Client: The surface my nanobody covers combines helices, strands and loops on a Rhodococcus (3S)-malyl-CoA thioesterase.

Target: MTEPRLVTTATGPCRTLESTVSEESIDVNGHMNARHYGLVIYDAHATFTDLIGLGDDYIERTQFGKVVVESHITYERELKLGEAICVDSWLLGVDDKRAHFFHELRSLTSGRRVAAGEQLDLHFNLTSRRAAPFPSDVSARLREISAAQCSAGMPSGSGRTPGIRI

Starting binder: QVQLAETGGGLVQPGGARTLSCAASESLDSLNYMGWYRQAPGKPRELVAEISIYRVIKYGDSLKGRFTISRDNAANTVNLQMNNLAPEDTALYYCNAKRIVAYGKVDYWGQGTQVTVSS

Structure prediction before any mutation:
Amino acid sequence: MTEPRLVTTATGPCRTLESTVSEESIDVNGHMNARHYGLVIYDAHATFTDLIGLGDDYIERTQFGKVVVESHITYERELKLGEAICVDSWLLGVDDKRAHFFHELRSLTSGRRVAAGEQLDLHFNLTSRRAAPFPSDVSARLREISAAQCSAGMPSGSGRTPGIRI
Amino acid sequence: QVQLAETGGGLVQPGGARTLSCAASESLDSLNYMGWYRQAPGKPRELVAEISIYRVIKYGDSLKGRFTISRDNAANTVNLQMNNLAPEDTALYYCNAKRIVAYGKVDYWGQGTQVTVSS
Repeated sequence: MTEPRLVTTATGPCRTLESTVSEESIDVNGHMNARHYGLVIYDAHATFTDLIGLGDDYIERTQFGKVVVESHITYERELKLGEAICVDSWLLGVDDKRAHFFHELRSLTSGRRVAAGEQLDLHFNLTSRRAAPFPSDVSARLREISAAQCSAGMPSGSGRTPGIRI
Repeated sequence: QVQLAETGGGLVQPGGARTLSCAASESLDSLNYMGWYRQAPGKPRELVAEISIYRVIKYGDSLKGRFTISRDNAANTVNLQMNNLAPEDTALYYCNAKRIVAYGKVDYWGQGTQVTVSS
């Protein structure tokens, strides 16, 4: 059996969520609560991991999953009830057992970035309960995706560490 | 609105092969998933194969190995190669596409193309 060689053409980020700021996400000040920025980014992350082949089907087939080992969110602008929002997602890089993600939350209403989430996940054998390398075919695909997405450069603010400069 | 047009259905002998093709009205890169579902008379619609924008593939149960899904970005089509067809593969085959939108995913469906495997 001979499979044709697939060619990826997906460059830049992947749109992983579009939504509208709902009443349940608004705090007493009339703006989206910081907790809900995290929920939006979490939902986008789940979608993105499925798109790249690390979602529930992968877990069921292989008994490998992934766990968060580091994350942070930079909050840049407020969101109001009824604002249209989206998330764009990158796979910034992969090593033998970790994957590095960046999620950009934007207001479609204003056109501005309102938050950025960055996350490092560790590939994990659910049976042995230990970190495990990605299978070679999975690793190769993840590297191809990351290279294509980042071909024009890294998203603004990626690699940031919180801190104060003195 | 995404429009999907299936081709390639028809009558086939047992053990035969057939390729279904689905043309999309938008670039395949604007659609998060594309795939094929089928529905035999009196049965629920079931997944045959699905391929993500990153070419991650999922097959319906026991169809892997006989059926192969692929994307052709140049032709803007998603194709289903079906081999070793049997009468139980007789069904209406639907092209499906999914896009991320507010509050989840939206499914788009073609009109379907009939595949009939003679006995």

Consultant: I number each chain sequentially, without an antibody scheme. All structures and binding verdicts here are computed, with no experiment behind them. Each round is compared with the incumbent, the best design so far.

Client: The first mutation is Tyr103Arg, in CDR3, where the tyrosine only grazes target Glu18 and Ser19. Is it predicted to enhance affinity, reduce it or be neutral?

Consultant: Affinity-enhancing, in the prediction, so it becomes the incumbent. Arginine forms a salt bridge with target Glu24, plausibly putting a loosely engaged position to use.

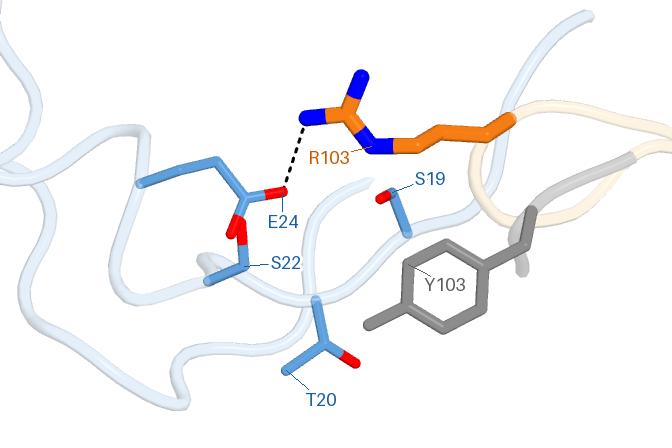
Tyr103Arg near target Ser19, Thr20 and Glu24, with the old side chain gray, the new one orange and target residues blue. Throughout, dashed lines are the polar contacts of just the one model drawn; the discussion ignores those that don't recur across predictions.

Client: In CDR2, Ser52 touches target Leu51 and hydrogen-bonds to its backbone. Tyr54 nestles among target Thr9, Cys14, Phe48, Leu51, Ile52 and Ile145, and hydrogen-bonds to Gln149. Is Ser52Leu with Tyr54Trp a predicted improvement?

Consultant: No, a large step backward, with no reliable binding arrangement. Both replacements are bulkier and may crowd the site, but their effects cannot be separated.

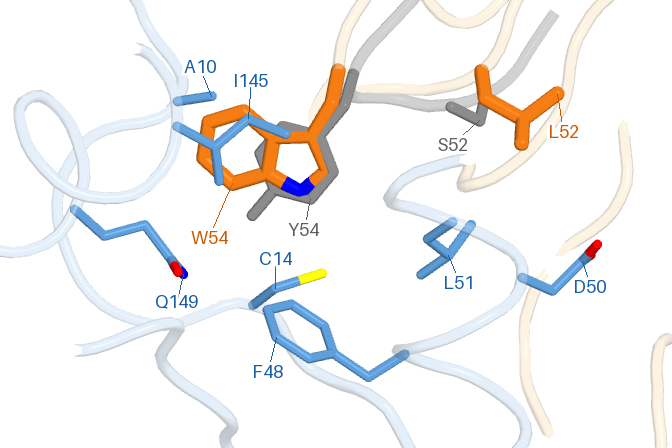
Ser52Leu and Tyr54Trp with target Phe48, Leu51, Ile145 and Gln149.

Client: What's the likely effect of Ser52Asn alone, at that same contact with target Leu51?

Consultant: Likely no real change, and the incumbent stays. Asparagine keeps both the contact and the backbone hydrogen bond, so another compact polar residue seems able to serve.

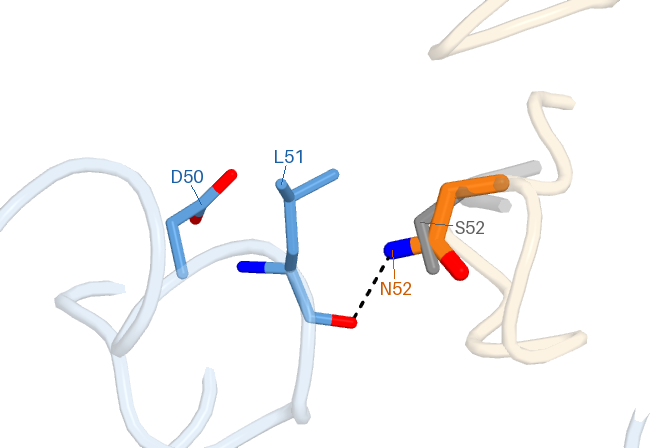
Ser52Asn beside target Asp50 and Leu51.

Client: How would you classify Ser52Val, again replacing the serine bonded to target Leu51?

Consultant: Strongly affinity-reducing, by prediction, with no dependable placement of the binder. Valine is branched and has no side-chain hydrogen-bond donor, and either feature could be responsible.

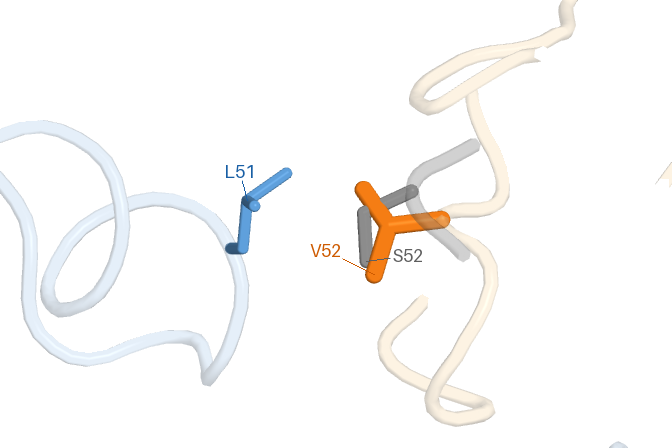
Ser52Val beside target Leu51.

Client: Asn32, in CDR1, hydrogen-bonds to the backbone of target Arg15 and touches Leu51. Is Asn32His expected to beat the incumbent?

Consultant: Yes, an improvement, and it is carried forward. Histidine keeps the same partners. Its ring may fit against the leucine better, but the contacts alone don't explain the gain.

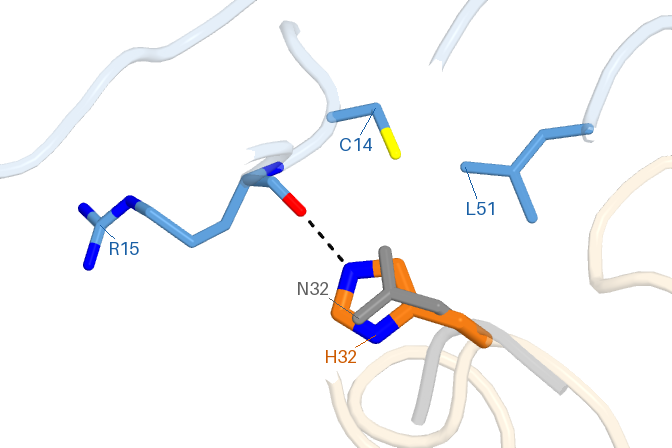
Asn32His with target Cys14, Arg15 and Leu51.

Client: Tyr33, also in CDR1, hydrogen-bonds to target Asp50 and rests against Leu51, while Tyr54 occupies the hydrophobic patch around Phe48. What might Tyr33Lys with Tyr54Gln do?

Consultant: Likely a heavy loss in binding, with no trustworthy docked structure. Swapping both rings for flexible polar chains probably sacrifices hydrophobic packing, though neither mutation can be singled out.

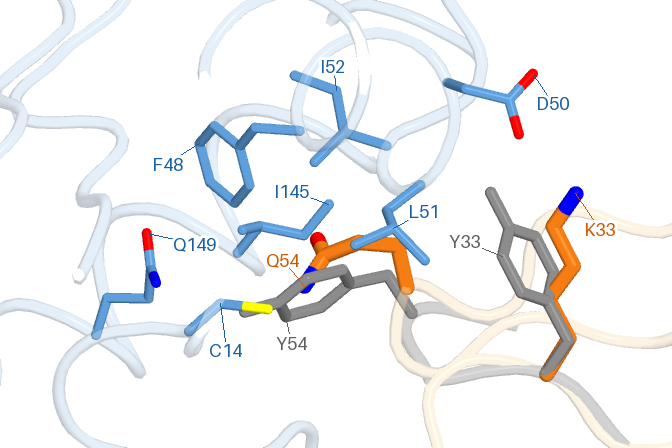
Tyr33Lys and Tyr54Gln laid onto the earlier pose, with target Phe48, Asp50, Leu51 and Gln149.

Client: Where does Tyr54Leu fall? The tyrosine spans target Cys14, Phe48, Leu51, Ile52, Ile145 and Gln149.

Consultant: It is predicted to reduce affinity. Leucine keeps Cys14, Phe48 and Leu51 but loses the others. The binder shifts, and its Ala102 loses a backbone hydrogen bond to target Glu18. Hydrophobicity alone seems insufficient without tyrosine's reach and hydroxyl.

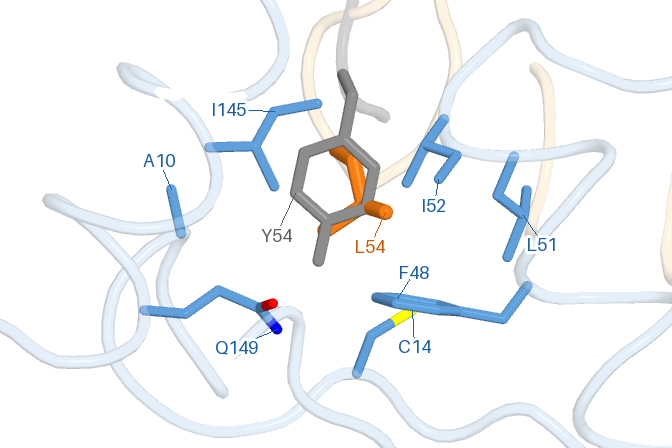
Tyr54Leu with target Cys14, Phe48, Leu51, Ile145 and Gln149.

Client: In the incumbent's model, Arg103 now just brushes target Glu18. Does Arg103Pro improve the prediction?

Consultant: No, roughly equal, so arginine stays. Proline makes no lasting target contact, while binder Val101 picks up target Glu18 and Ala102 trades Ser19 for Leu17. The earlier salt bridge therefore looks dispensable.

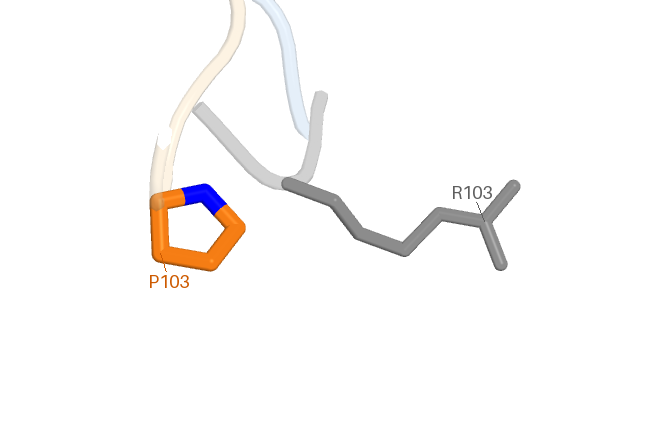
Arg103Pro, with no target residue close enough to draw.

Client: Ala102 shares a backbone hydrogen bond with target Glu18 and touches Ser19, and Arg103 skims Glu18. What should I expect from Ala102Arg with Arg103Asn?

Consultant: Likely a gain in binding, and the pair joins the incumbent. Arg102 keeps both partners, Asn103 adds a backbone-to-backbone hydrogen bond with Glu18, and binder Ile100 moves from target Thr47 to Leu17. CDR3 may sit better along this strand, but neither mutation earns the credit alone.

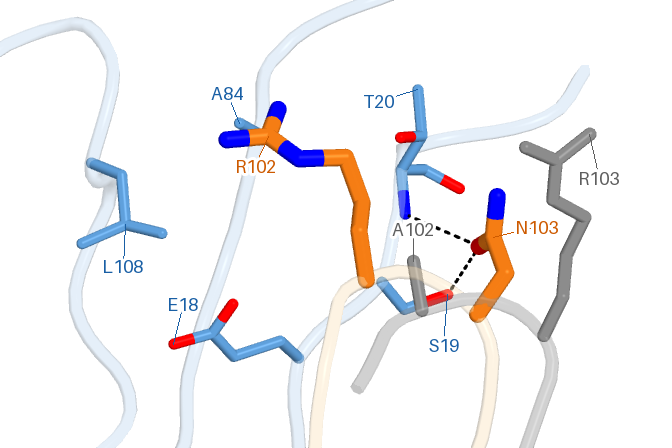
Ala102Arg and Arg103Asn near target Glu18, Ser19 and Thr20.

Client: How is Tyr54Leu classified on this background? Besides its hydrophobic patch and Gln149, the tyrosine here touches target Thr8 and has a backbone hydrogen bond with Arg141.

Consultant: Sharply affinity-reducing, as modelled. Leucine again holds only Cys14, Phe48 and Leu51. The binder shifts and its Ser52 lets go of target Leu51, suggesting that the tyrosine also positions its neighbors.

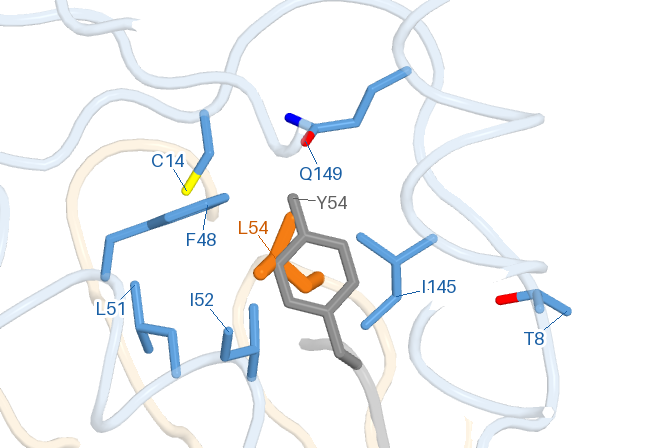
Tyr54Leu with target Thr8, Phe48, Leu51, Ile145 and Gln149.

Client: Would Ser52Gln, replacing the serine that bonds to target Leu51's backbone, be a predicted advance?

Consultant: No, a step backward. Glutamine still touches Leu51, but the hydrogen bond disappears. Longer than serine or asparagine, it probably places its donor badly.

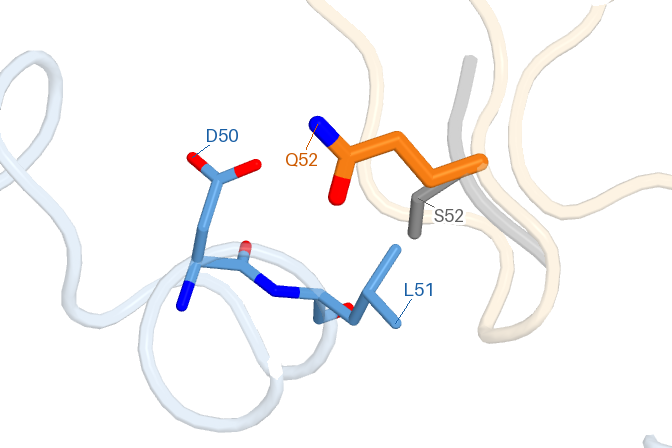
Ser52Gln beside target Asp50 and Leu51.

Client: What's the likely effect of Tyr33Arg, where the tyrosine engages target Asp50 and Leu51?

Consultant: Likely a loss in binding, even though arginine forms a salt bridge with Asp50 and still touches Leu51. Binder Ser52 loses its packing against that leucine. A rigid ring may support this area better than a flexible charged chain.

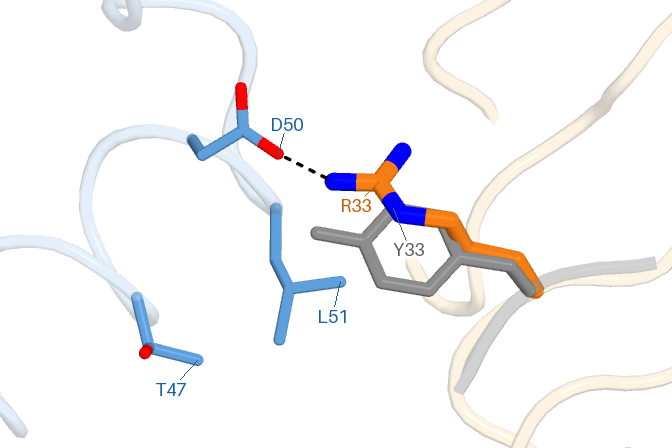
Tyr33Arg with target Thr47, Asp50 and Leu51.

Client: Ser52 holds target Leu51, and Asn103 pairs with Glu18 through the backbone. How would you class Ser52Asn with Asn103Arg?

Consultant: Affinity-reducing, according to the prediction. Asn52 preserves the serine's contacts, but Arg103 gives up Glu18 for a salt bridge with target Asp43. The binder shifts, and its Ile100 leaves target Thr16 and Leu17 for Thr47 and Leu51. Since Ser52Asn was neutral earlier, I suspect position 103, though this round doesn't isolate it.

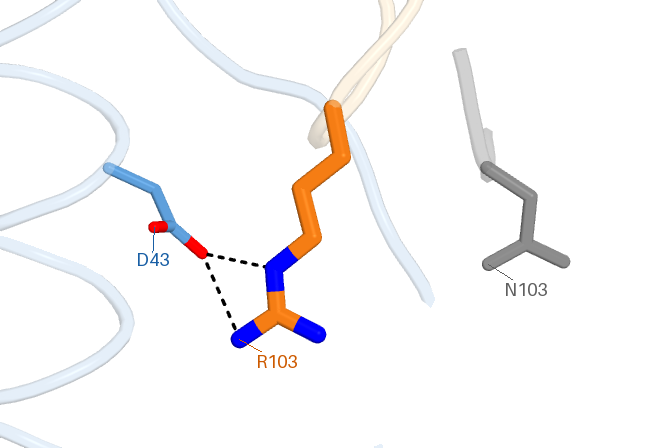
Asn103Arg near target Asp43, with the old binder laid onto the new pose.

Client: Gly104, in CDR3, hardly reaches target Glu18. Is Gly104Ser expected to improve on the incumbent?

Consultant: No, a big step backward. Serine finds no stable partner, binder Asn103 bonds to target Asp43, and Ile100 again leaves Thr16 and Leu17. Glycine may permit a loop shape that residues with side chains disfavor.

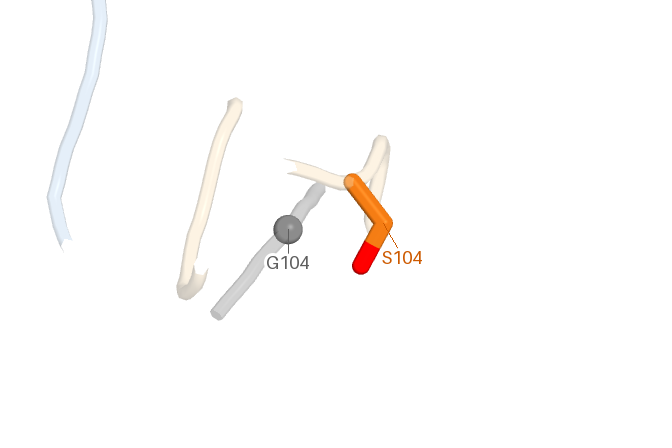
Gly104Ser, with no target residue within drawing range.

Client: What about Tyr54Leu with Gly104Leu, changing both the ring in the Phe48 patch and the glycine near target Glu18?

Consultant: Likely a large loss in binding. Leu54 keeps its reduced set of partners, Leu104 has no consistent contact, and the binder shifts. Tyr54Leu alone already predicts a large loss, so this says little about Leu104.

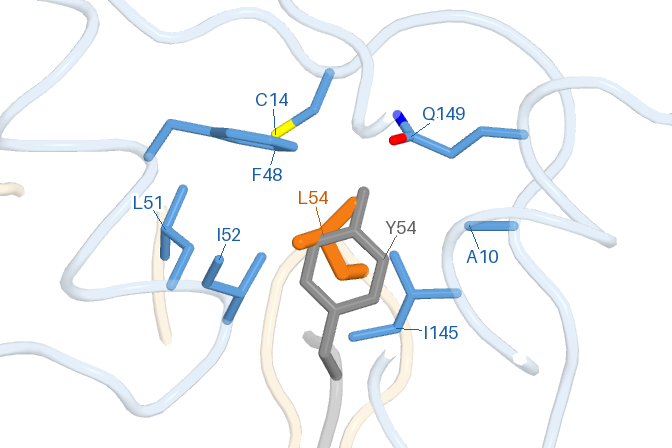
Tyr54Leu with target Cys14, Phe48, Leu51 and Ile145.

Client: Val56, in CDR2, lies against target Ile52, Gly53 and Arg141. Does Val56Pro enhance affinity, reduce it or leave it unchanged?

Consultant: It greatly reduces predicted affinity. The binder takes a different pose, where proline has no persistent target contact. Its constrained backbone and missing amide hydrogen may distort CDR2.

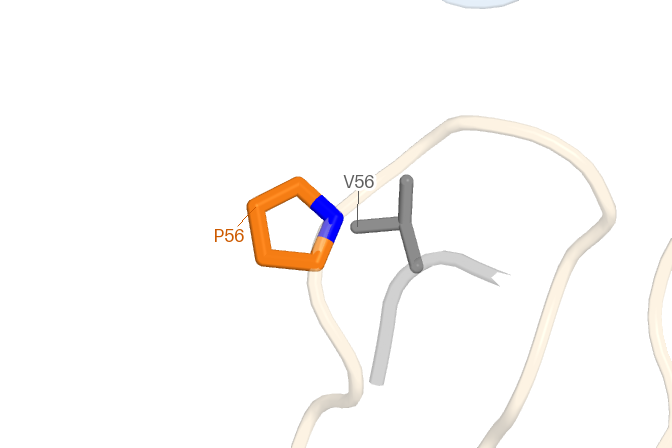
Val56Pro, with the old binder laid onto the new pose and no target residue close enough to draw.

Client: Which design comes out best overall?

Consultant: The one from round nine, carrying Asn32His, Ala102Arg and Tyr103Asn relative to the start. It is predicted to bind far better, with a confidently modelled interface.

Final binder: QVQLAETGGGLVQPGGARTLSCAASESLDSLHYMGWYRQAPGKPRELVAEISIYRVIKYGDSLKGRFTISRDNAANTVNLQMNNLAPEDTALYYCNAKRIVRNGKVDYWGQGTQVTVSS

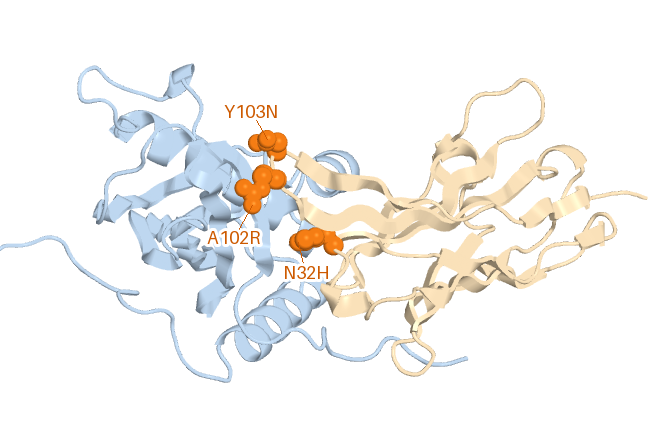
The final complex, with the target pale blue, the binder pale orange and side chains that differ from the start as orange spheres.

Client: So what does this target want from a binder?

Consultant: The predictions favor a core around target Leu51. Binder position 54 suits tyrosine, which spans the hydrophobic patch and hydrogen-bonds to Gln149. Position 52 needs a compact donor, serine or asparagine, for Leu51's backbone. Tyr33 serves target Asp50, His32 the Arg15 backbone, and Val56 the surface around Ile52.

In CDR3, they favor Ile100 against target Thr16 and Leu17, backbone hydrogen bonds from Arg102 and Asn103 to Glu18, and glycine at 104. They disfavor shortening Tyr54, long or nonpolar side chains at 52, proline at 56, and salt bridges gained at the expense of existing packing or backbone bonds.